# Mutating a nanobody against an archaeal cupin protein

The target was a cupin domain-containing protein from a Candidatus Bathyarchaeota archaeon.

Target sequence: MGFKLDEWGSFLKVGTGYATDVDGKWCSFLETKKGAYRGNHIHPCDQYTVLLGGSAMVVKEINGQLIEYPMTENEVHVTPKGVAHILVPLEDAILYEWWQGPFEAEPCPGVFDEYTKNRDGPSD

Starting nanobody, numbered sequentially rather than by an antibody scheme: QVQLVETGGGLVQPGGSLRLSCTASGFIDGIILMTWYRQAPGKQRELVAVIIVPEGITNYTDSVRGRFTISRDNTKNMVYLQMNSLKPEDTAVYYCNVPNLGSWGQGTQVTVSS

A model of the two together, with the target as the first chain:
Amino acid sequence: MGFKLDEWGSFLKVGTGYATDVDGKWCSFLETKKGAYRGNHIHPCDQYTVLLGGSAMVVKEINGQLIEYPMTENEVHVTPKGVAHILVPLEDAILYEWWQGPFEAEPCPGVFDEYTKNRDGPSD
Amino acid sequence: QVQLVETGGGLVQPGGSLRLSCTASGFIDGIILMTWYRQAPGKQRELVAVIIVPEGITNYTDSVRGRFTISRDNTKNMVYLQMNSLKPEDTAVYYCNVPNLGSWGQGTQVTVSS
Repeated sequence: MGFKLDEWGSFLKVGTGYATDVDGKWCSFLETKKGAYRGNHIHPCDQYTVLLGGSAMVVKEINGQLIEYPMTENEVHVTPKGVAHILVPLEDAILYEWWQGPFEAEPCPGVFDEYTKNRDGPSD
Repeated sequence: QVQLVETGGGLVQPGGSLRLSCTASGFIDGIILMTWYRQAPGKQRELVAVIIVPEGITNYTDSVRGRFTISRDNTKNMVYLQMNSLKPEDTAVYYCNVPNLGSWGQGTQVTVSS
């Protein structure tokens, strides 16, 4: 059983969010505040993210290296299934995310410590 | 590759209503979400509303929540923004956008003034 995004609505330090399931496909509309993060995990489905406002980057672990991907407003960013990732806002960010299946997430402790140590996370 | 045309802007008194329309044409198979943005003079463009195609899920920026409604007619590839209880702060050029394709309309002016 994976983590459900609509349970994040009470984490005001990270930002507000809305998430829902449509025919088994999960999607979410998210605000993520500067000074917070989202993600820090792995999905079993491809994740699609589009930046609608603000500024953010996605950091992925690829072949043992952390690679930073600055996001461009109105371009779709793909995080392939099985790729550990973290969303790091550089300014308050407004995002839309969707998956081709249910929302499930596996923790990846220790991978993104450099990005989480001074930021508020969804499980704080 | 997707063309967007906004209509329905105009001059309205505070408390009034307007309905904006956005018609999409061209390569519409790739549309997964449609949005309204607005830009007031001297300000950065800001998100107003989003609708997720085809699921119909909607969301809004806080300043318009409860006053504006985004909706879609799938049979006509049209998206609407019903704007009620308009305020002078809503004065802006309103743009229709398909973020996942990077497509923008040319905008329609909304002016709320007594």

All structures and outcomes below were computed, and none has been tested in the laboratory.

1. The first variant was I52L+N97T+P99H. Ile52 in CDR2 lay against the target's Tyr96, while in CDR3 Asn97 hydrogen-bonded to target Asn74 and Pro99 rested on target Leu52. The variant was predicted to weaken binding. It could not be placed reliably on the target, so the responsible mutation remained unknown.

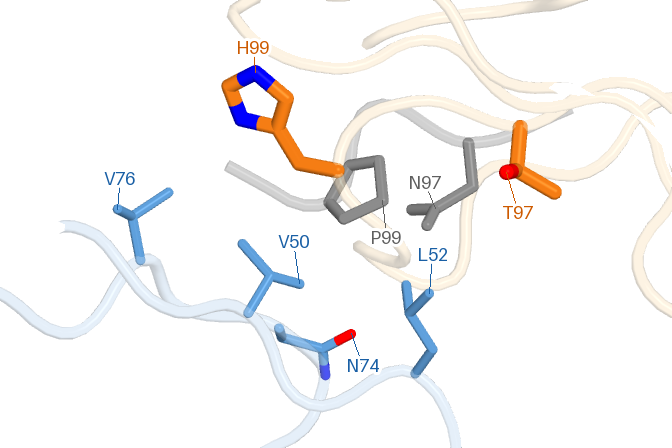
P99H and N97T near target Val50, Leu52, Asn74 and Val76, with old side chains gray, new ones orange and target residues blue. Throughout, dashed lines are the polar contacts of just the one model drawn; the text follows the consensus of the predictions, so the two can differ.

2. L33F+N97S+N100Q altered CDR1's Leu33, which touched target Tyr96, together with Asn97, the partner of target Asn74, and Asn100, which grazed target Val76. Predicted binding was weaker than for the starting design. Again no dependable complex emerged to show why.

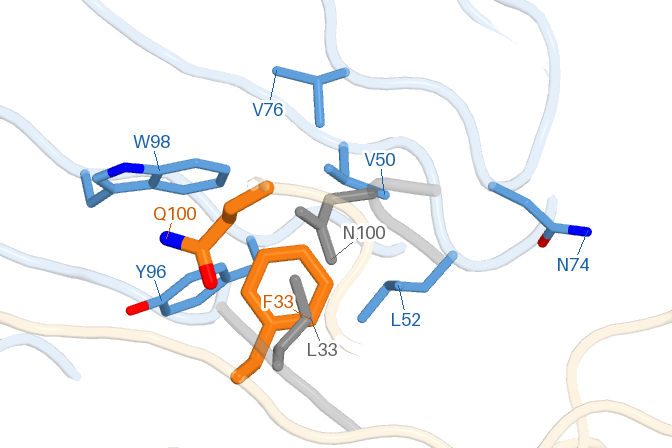
L33F and N100Q near target Leu52, Val76, Tyr96 and Trp98.

3. I52V removed one carbon from the CDR2 side chain that met target Tyr96. This was predicted to strengthen binding greatly, and the variant became the current lead. The nanobody shifted, and Val52 touched both Phe29 and Tyr96 of the target, although framework Tyr37 lost its hydrogen bond to target Asn74. The smaller side chain probably allowed a better seating against these aromatic rings.

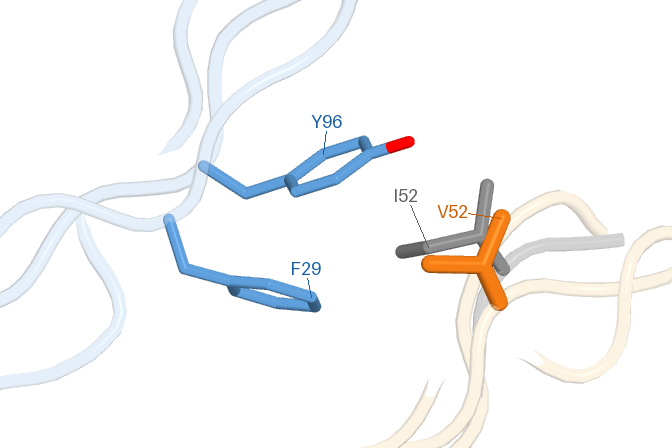
I52V beside target Phe29 and Tyr96.

4. L33F+E55Q enlarged Leu33, next to target Tyr96, and neutralized CDR2's Glu55, which lay against target Val22. The pair was predicted to weaken binding sharply. With no trustworthy placement of the nanobody, the effects of bulk and charge could not be separated.

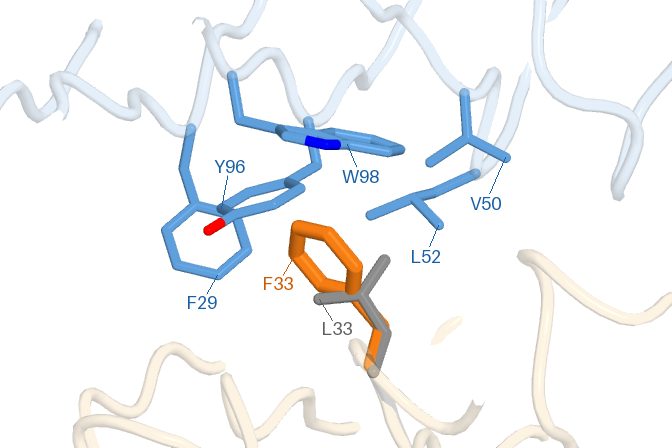
L33F, laid onto the earlier design's pose, near target Val50, Leu52, Tyr96 and Trp98.

5. In I32V+G102S, the residues replaced were CDR1's Ile32, in contact with target Trp98, and CDR3's Gly102, which brushed target Asn74. Binding was predicted to weaken. Val32 met target Tyr96 instead of Trp98, and Ser102 had no consistent partner. Pro54 and Pro99 gained contacts with target Val22 and Val50, respectively, but these apparently did not compensate.

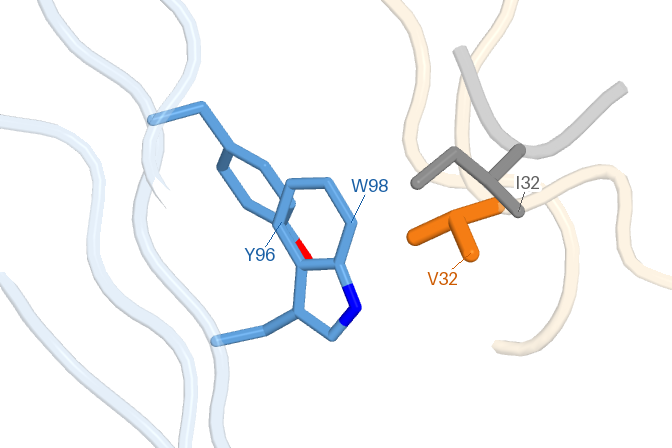
I32V beside target Tyr96 and Trp98.

6. I57E+N59V changed two CDR2 residues: Ile57, which leaned on target Phe3 and Phe29, and Asn59, at the edge of that same Phe29. The prediction was for weaker binding. In a shifted pose, Val59 settled against target Phe29 and Tyr37 regained its bond to target Asn74, but Glu57 made no lasting contact. A carboxylate was probably a poor substitute for isoleucine on this nonpolar surface.

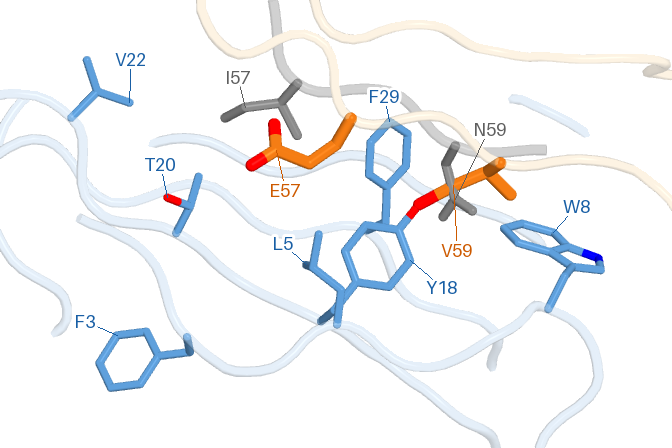
I57E and N59V near target Phe3, Tyr18, Thr20, Val22 and Phe29.

7. P54E replaced a CDR2 proline that had no regular contact with the target. It was predicted to strengthen binding and was carried forward. Glu54 had no regular contact either, so the interface did not explain the gain; a change in loop flexibility or charge may have contributed.

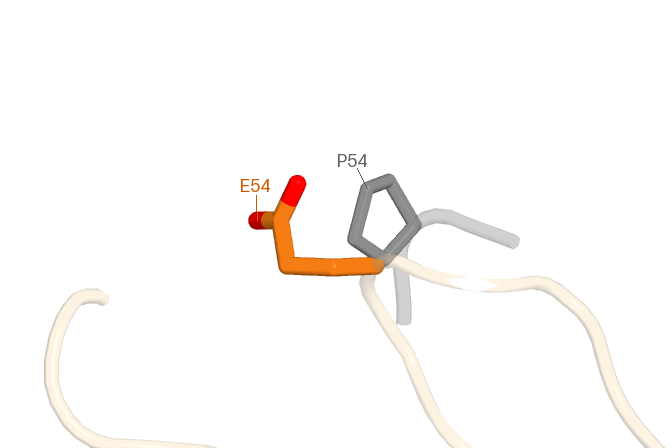
P54E, with no target residue close enough to be drawn.

8. N97R+L101I exchanged two CDR3 residues that only skimmed target Asn74 in the current lead. Predicted binding strengthened, and both mutations were kept. Arg97 lay along target Glu73 and formed a salt bridge with it, while Ile101 stayed as peripheral as the leucine. The new charge pair was a plausible cause, although neither mutation was tried alone.

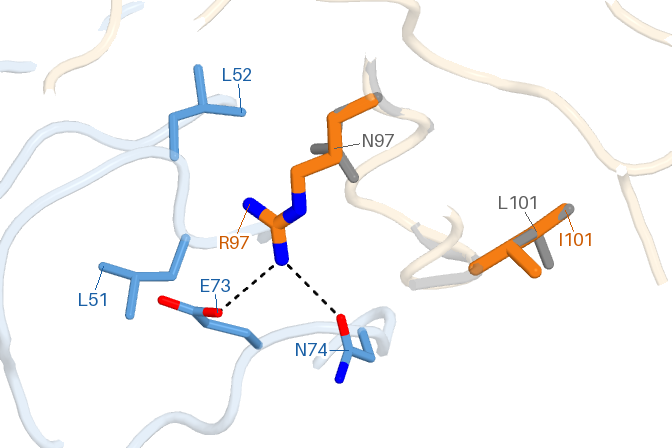
N97R and L101I near target Leu52, Glu73 and Asn74.

9. I57T+R97K+P99S affected Ile57, now spread over target Thr20, Val22, Cys27 and Phe29; Arg97, paired with target Glu73; and Pro99, against target Leu52. The combination was predicted to weaken binding. Lys97 kept the salt bridge, but Thr57 and Ser99 made only glancing contacts. Framework Tyr37 and Leu47 no longer pressed on target Leu52, and Glu55 lost a salt bridge to target Lys25. Reduced nonpolar contact was a likely cost.

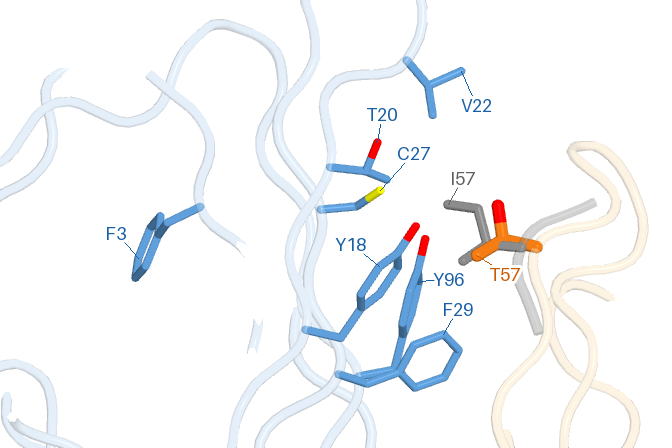
I57T near target Thr20, Val22, Cys27 and Phe29.

10. L33F+E55F put phenylalanines in place of Leu33, which touched target Val50 and Tyr96, and Glu55, which touched target Val22 and paired with target Lys25. A large weakening of binding was predicted. Phe33 additionally reached target Leu52 and Trp98, and Phe55 lay on target Val22 and Lys25. The nanobody moved, however: CDR3 gained hydrogen bonds to the target but lost the Arg97 salt bridge and Pro99's contact with target Leu52. The extra bulk may have displaced it from a better fit.

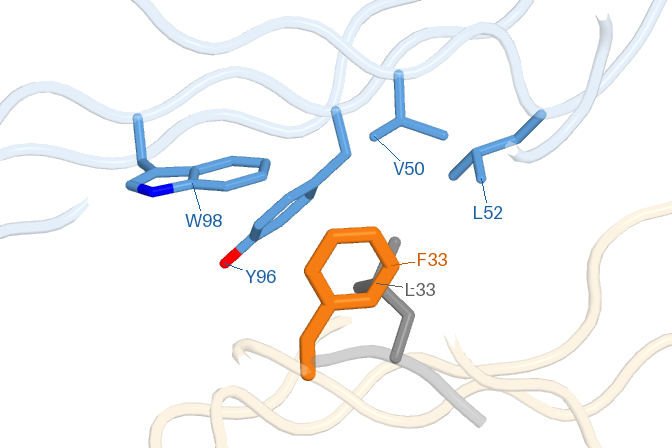
L33F among target Val50, Leu52, Tyr96 and Trp98.

11. V52W introduced tryptophan where valine met target Phe29 and Tyr96. The mutation was predicted to weaken binding markedly. Trp52 contacted target Cys27, Tyr96 and Trp98 in a shifted pose. CDR3 gained contacts with target Asn74 and Val50, but Arg97 left target Glu73 and Pro99 left target Leu52. With these neighbors, the large ring seemed to fit only at the expense of contacts elsewhere.

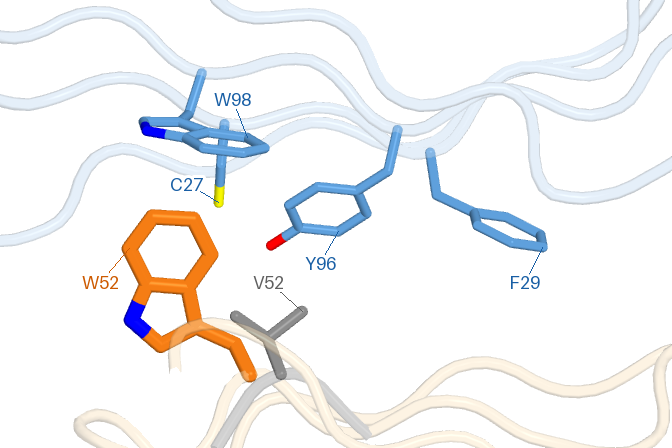
V52W near target Cys27, Phe29, Tyr96 and Trp98.

12. I32W+E55W replaced Ile32, against target Trp98, and Glu55, against target Val22 and Lys25. Predicted binding was much weaker than for the current lead. Trp32 found no stable partner, and Trp55 retained only target Lys25. As the pose changed, Val52 lost target Phe29 and Arg97 lost target Glu73, suggesting that the two rings together were poorly accommodated.

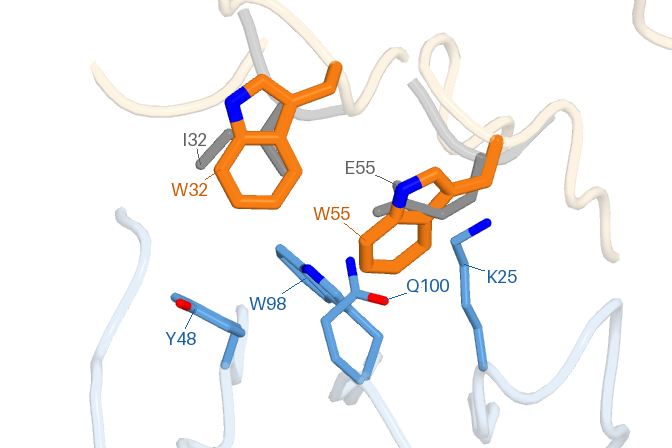
E55W and I32W, with the old binder laid onto the new pose, near target Lys25, Tyr48, Trp98 and Gln100.

13. I57V+P99L shortened Ile57, which covered target Thr20, Val22, Cys27 and Phe29, and replaced Pro99, beside target Leu52. Binding was predicted to stay about the same, and the current lead was retained. Val57 kept only target Thr20 and Phe29, whereas Leu99 reached target Val50, Asn74, Glu75 and Val76. CDR3 also gained backbone hydrogen bonds to target Asn74, so gains and losses may have balanced.

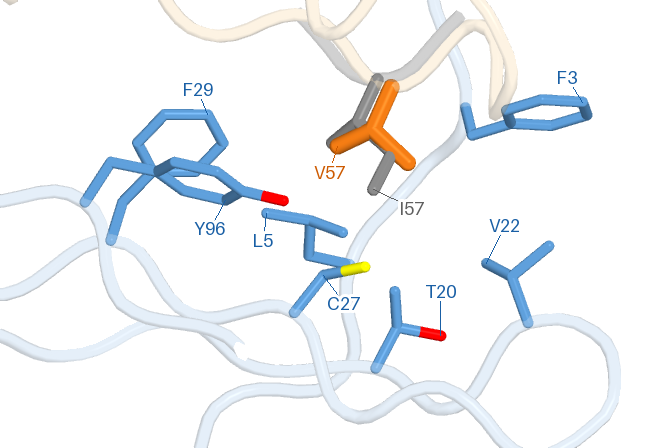
I57V near target Thr20, Val22, Cys27 and Phe29.

14. G102S, this time alone, added a side chain to the glycine that brushed target Asn74. It was predicted to weaken binding. Ser102 made no persistent contact, and the pose shifted. Pro99 and Asn100 gained contacts around target Asn74 and Glu75, but Arg97 lost its salt bridge and Ile57 left target Val22. Glycine may have permitted a loop shape that serine disfavored.

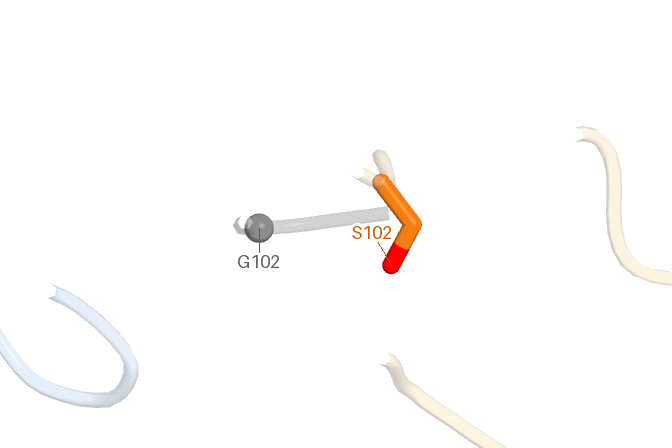
G102S, with the old binder laid onto the new pose and no target residue close enough to be drawn.

15. L33R substituted arginine for the leucine nestled against target Val50 and Tyr96. Binding was predicted to weaken severely, and no credible docking position was found. A long, charged side chain was presumably ill suited to this hydrophobic patch.

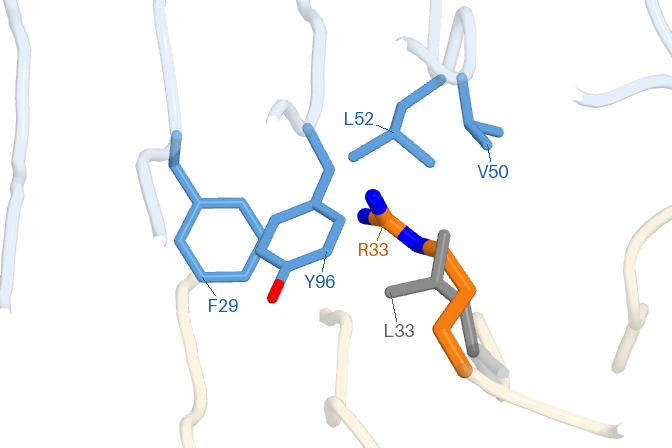
L33R, laid onto the earlier design's pose, near target Phe29, Val50, Leu52 and Tyr96.

16. E55W by itself removed the glutamate that touched target Val22 and paired with target Lys25. Weaker binding was predicted. Trp55 lay against target Val22 and Asp23, and Ile57 lost target Cys27. In this setting, the ring apparently did not repay the lost salt bridge and the disturbance to its neighbor.

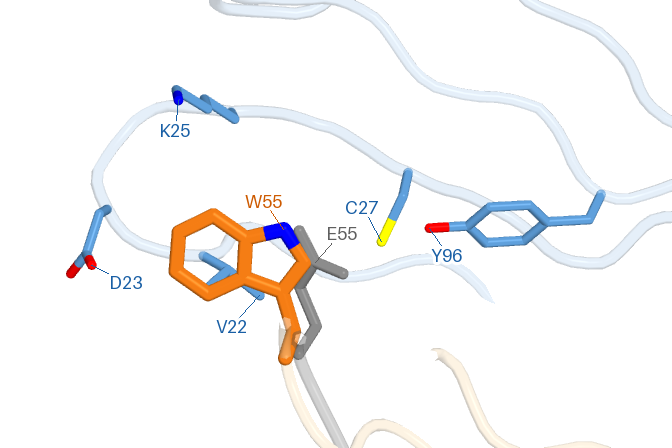
E55W near target Val22, Asp23, Lys25 and Cys27.

17. D29S+V52F+E55F changed CDR1's Asp29, which had no settled contact; Val52, against target Phe29 and Tyr96; and Glu55, against target Val22 and Lys25. Predicted binding was essentially unchanged, so the current lead stood. Ser29 remained unengaged, Phe52 kept target Tyr96, and Phe55 kept target Val22. Leu47 gained target Phe29, while the nanobody's Asp62 came near the like-charged target Glu31. The salt bridge at position 55 thus seemed dispensable in this combination.

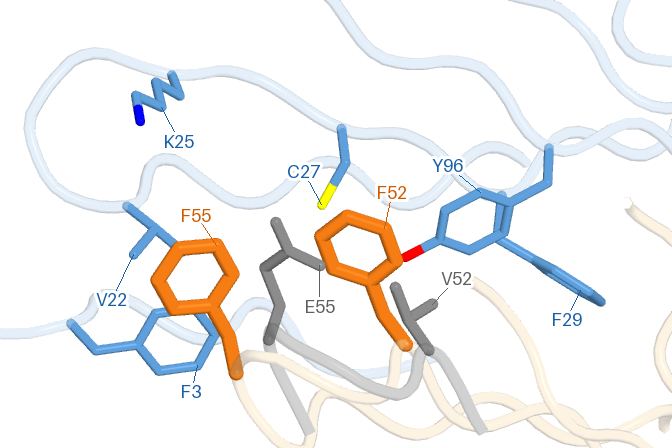
E55F and V52F near target Val22, Lys25, Phe29 and Tyr96.

18. V52W+E55T+R97N replaced Val52, on target Phe29 and Tyr96; Glu55, on target Val22 and Lys25; and Arg97, paired with target Glu73. The variant was predicted to strengthen binding and became the current lead. In a new pose, Trp52 spanned target Lys25, Trp26, Cys27 and Trp98, Thr55 touched target Val22 and Lys25, and Asn97 only grazed target Asn74. Framework Arg45 took over the salt bridge to target Glu73, while the nanobody's Leu47 and Val50 gained target Phe29 and Tyr96, respectively. Since V52W alone had fared badly, one or both accompanying mutations probably let the ring settle differently.

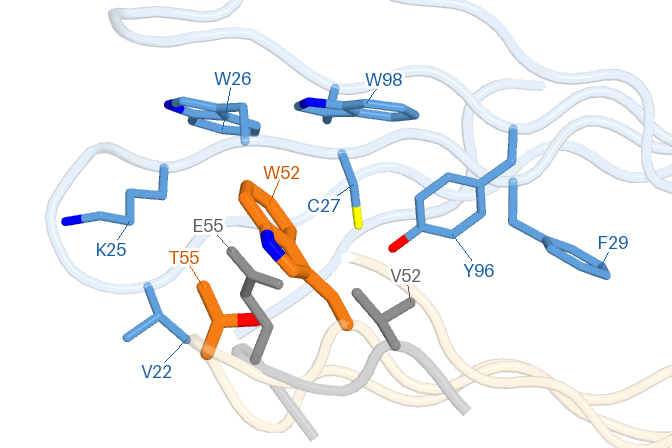
V52W and E55T near target Val22, Lys25, Trp26, Cys27 and Trp98.

19. W52I+E54R+G102R removed Trp52 from target Lys25, Trp26, Cys27 and Trp98, reversed the charge of Glu54, now salt-bridged to target Lys25, and replaced Gly102, close to target Asn74. This was predicted to weaken binding greatly, and the complex could not be modelled with confidence. Loss of the ring, repulsion from the lysine and loss of the glycine could each have contributed.

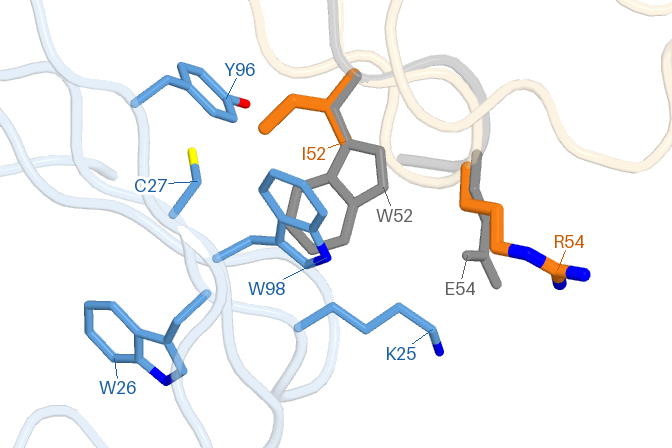
W52I and E54R, laid onto the earlier design's pose, near target Lys25, Trp26, Cys27 and Trp98.

The best design was variant 18, which differed from the start by I52W+P54E+E55T+L101I. It had a confidently modelled interface and was predicted to bind far more strongly than the starting nanobody.

Final sequence: QVQLVETGGGLVQPGGSLRLSCTASGFIDGIILMTWYRQAPGKQRELVAVIWVETGITNYTDSVRGRFTISRDNTKNMVYLQMNSLKPEDTAVYYCNVPNIGSWGQGTQVTVSS

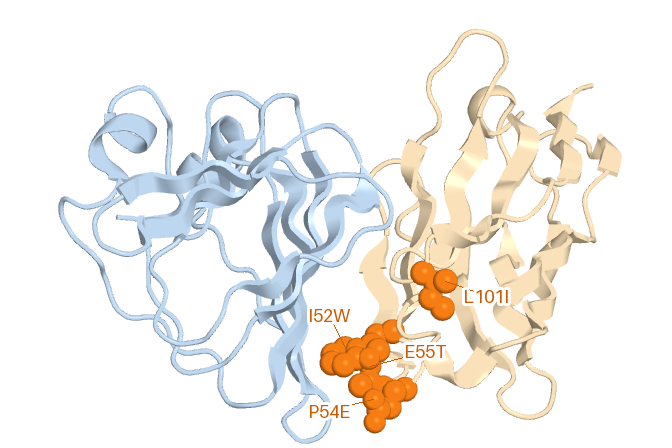
The final complex, with the target pale blue, the nanobody pale orange and side chains that differ from the start shown as orange spheres.

The predictions favored a largely hydrophobic surface laid across the target's strands. Aliphatic Ile32 and Leu33 met target Trp98 and Tyr96, while the nanobody's Tyr37, Leu47, Val50 and Pro99 gathered around target Leu52, with Tyr37 also hydrogen-bonding to its backbone. Nonpolar Ile57 covered the target's Thr20 to Val22 stretch and Cys27. Position 52 depended on context: valine served well, and tryptophan improved on it only alongside Thr55 and Asn97.

Complementary charges flanked this surface, with Glu54 facing target Lys25 and an arginine, finally Arg45, facing target Glu73. The like-charge approach of Asp62 to target Glu31 remained unresolved.

The predictions argued against arginine at nanobody position 33, tryptophan at 55 and serine in place of Gly102, each unfavorable alone. Aromatic residues at 32 or 33 and polar residues at 57 also appeared best avoided, although these were tried only in combination.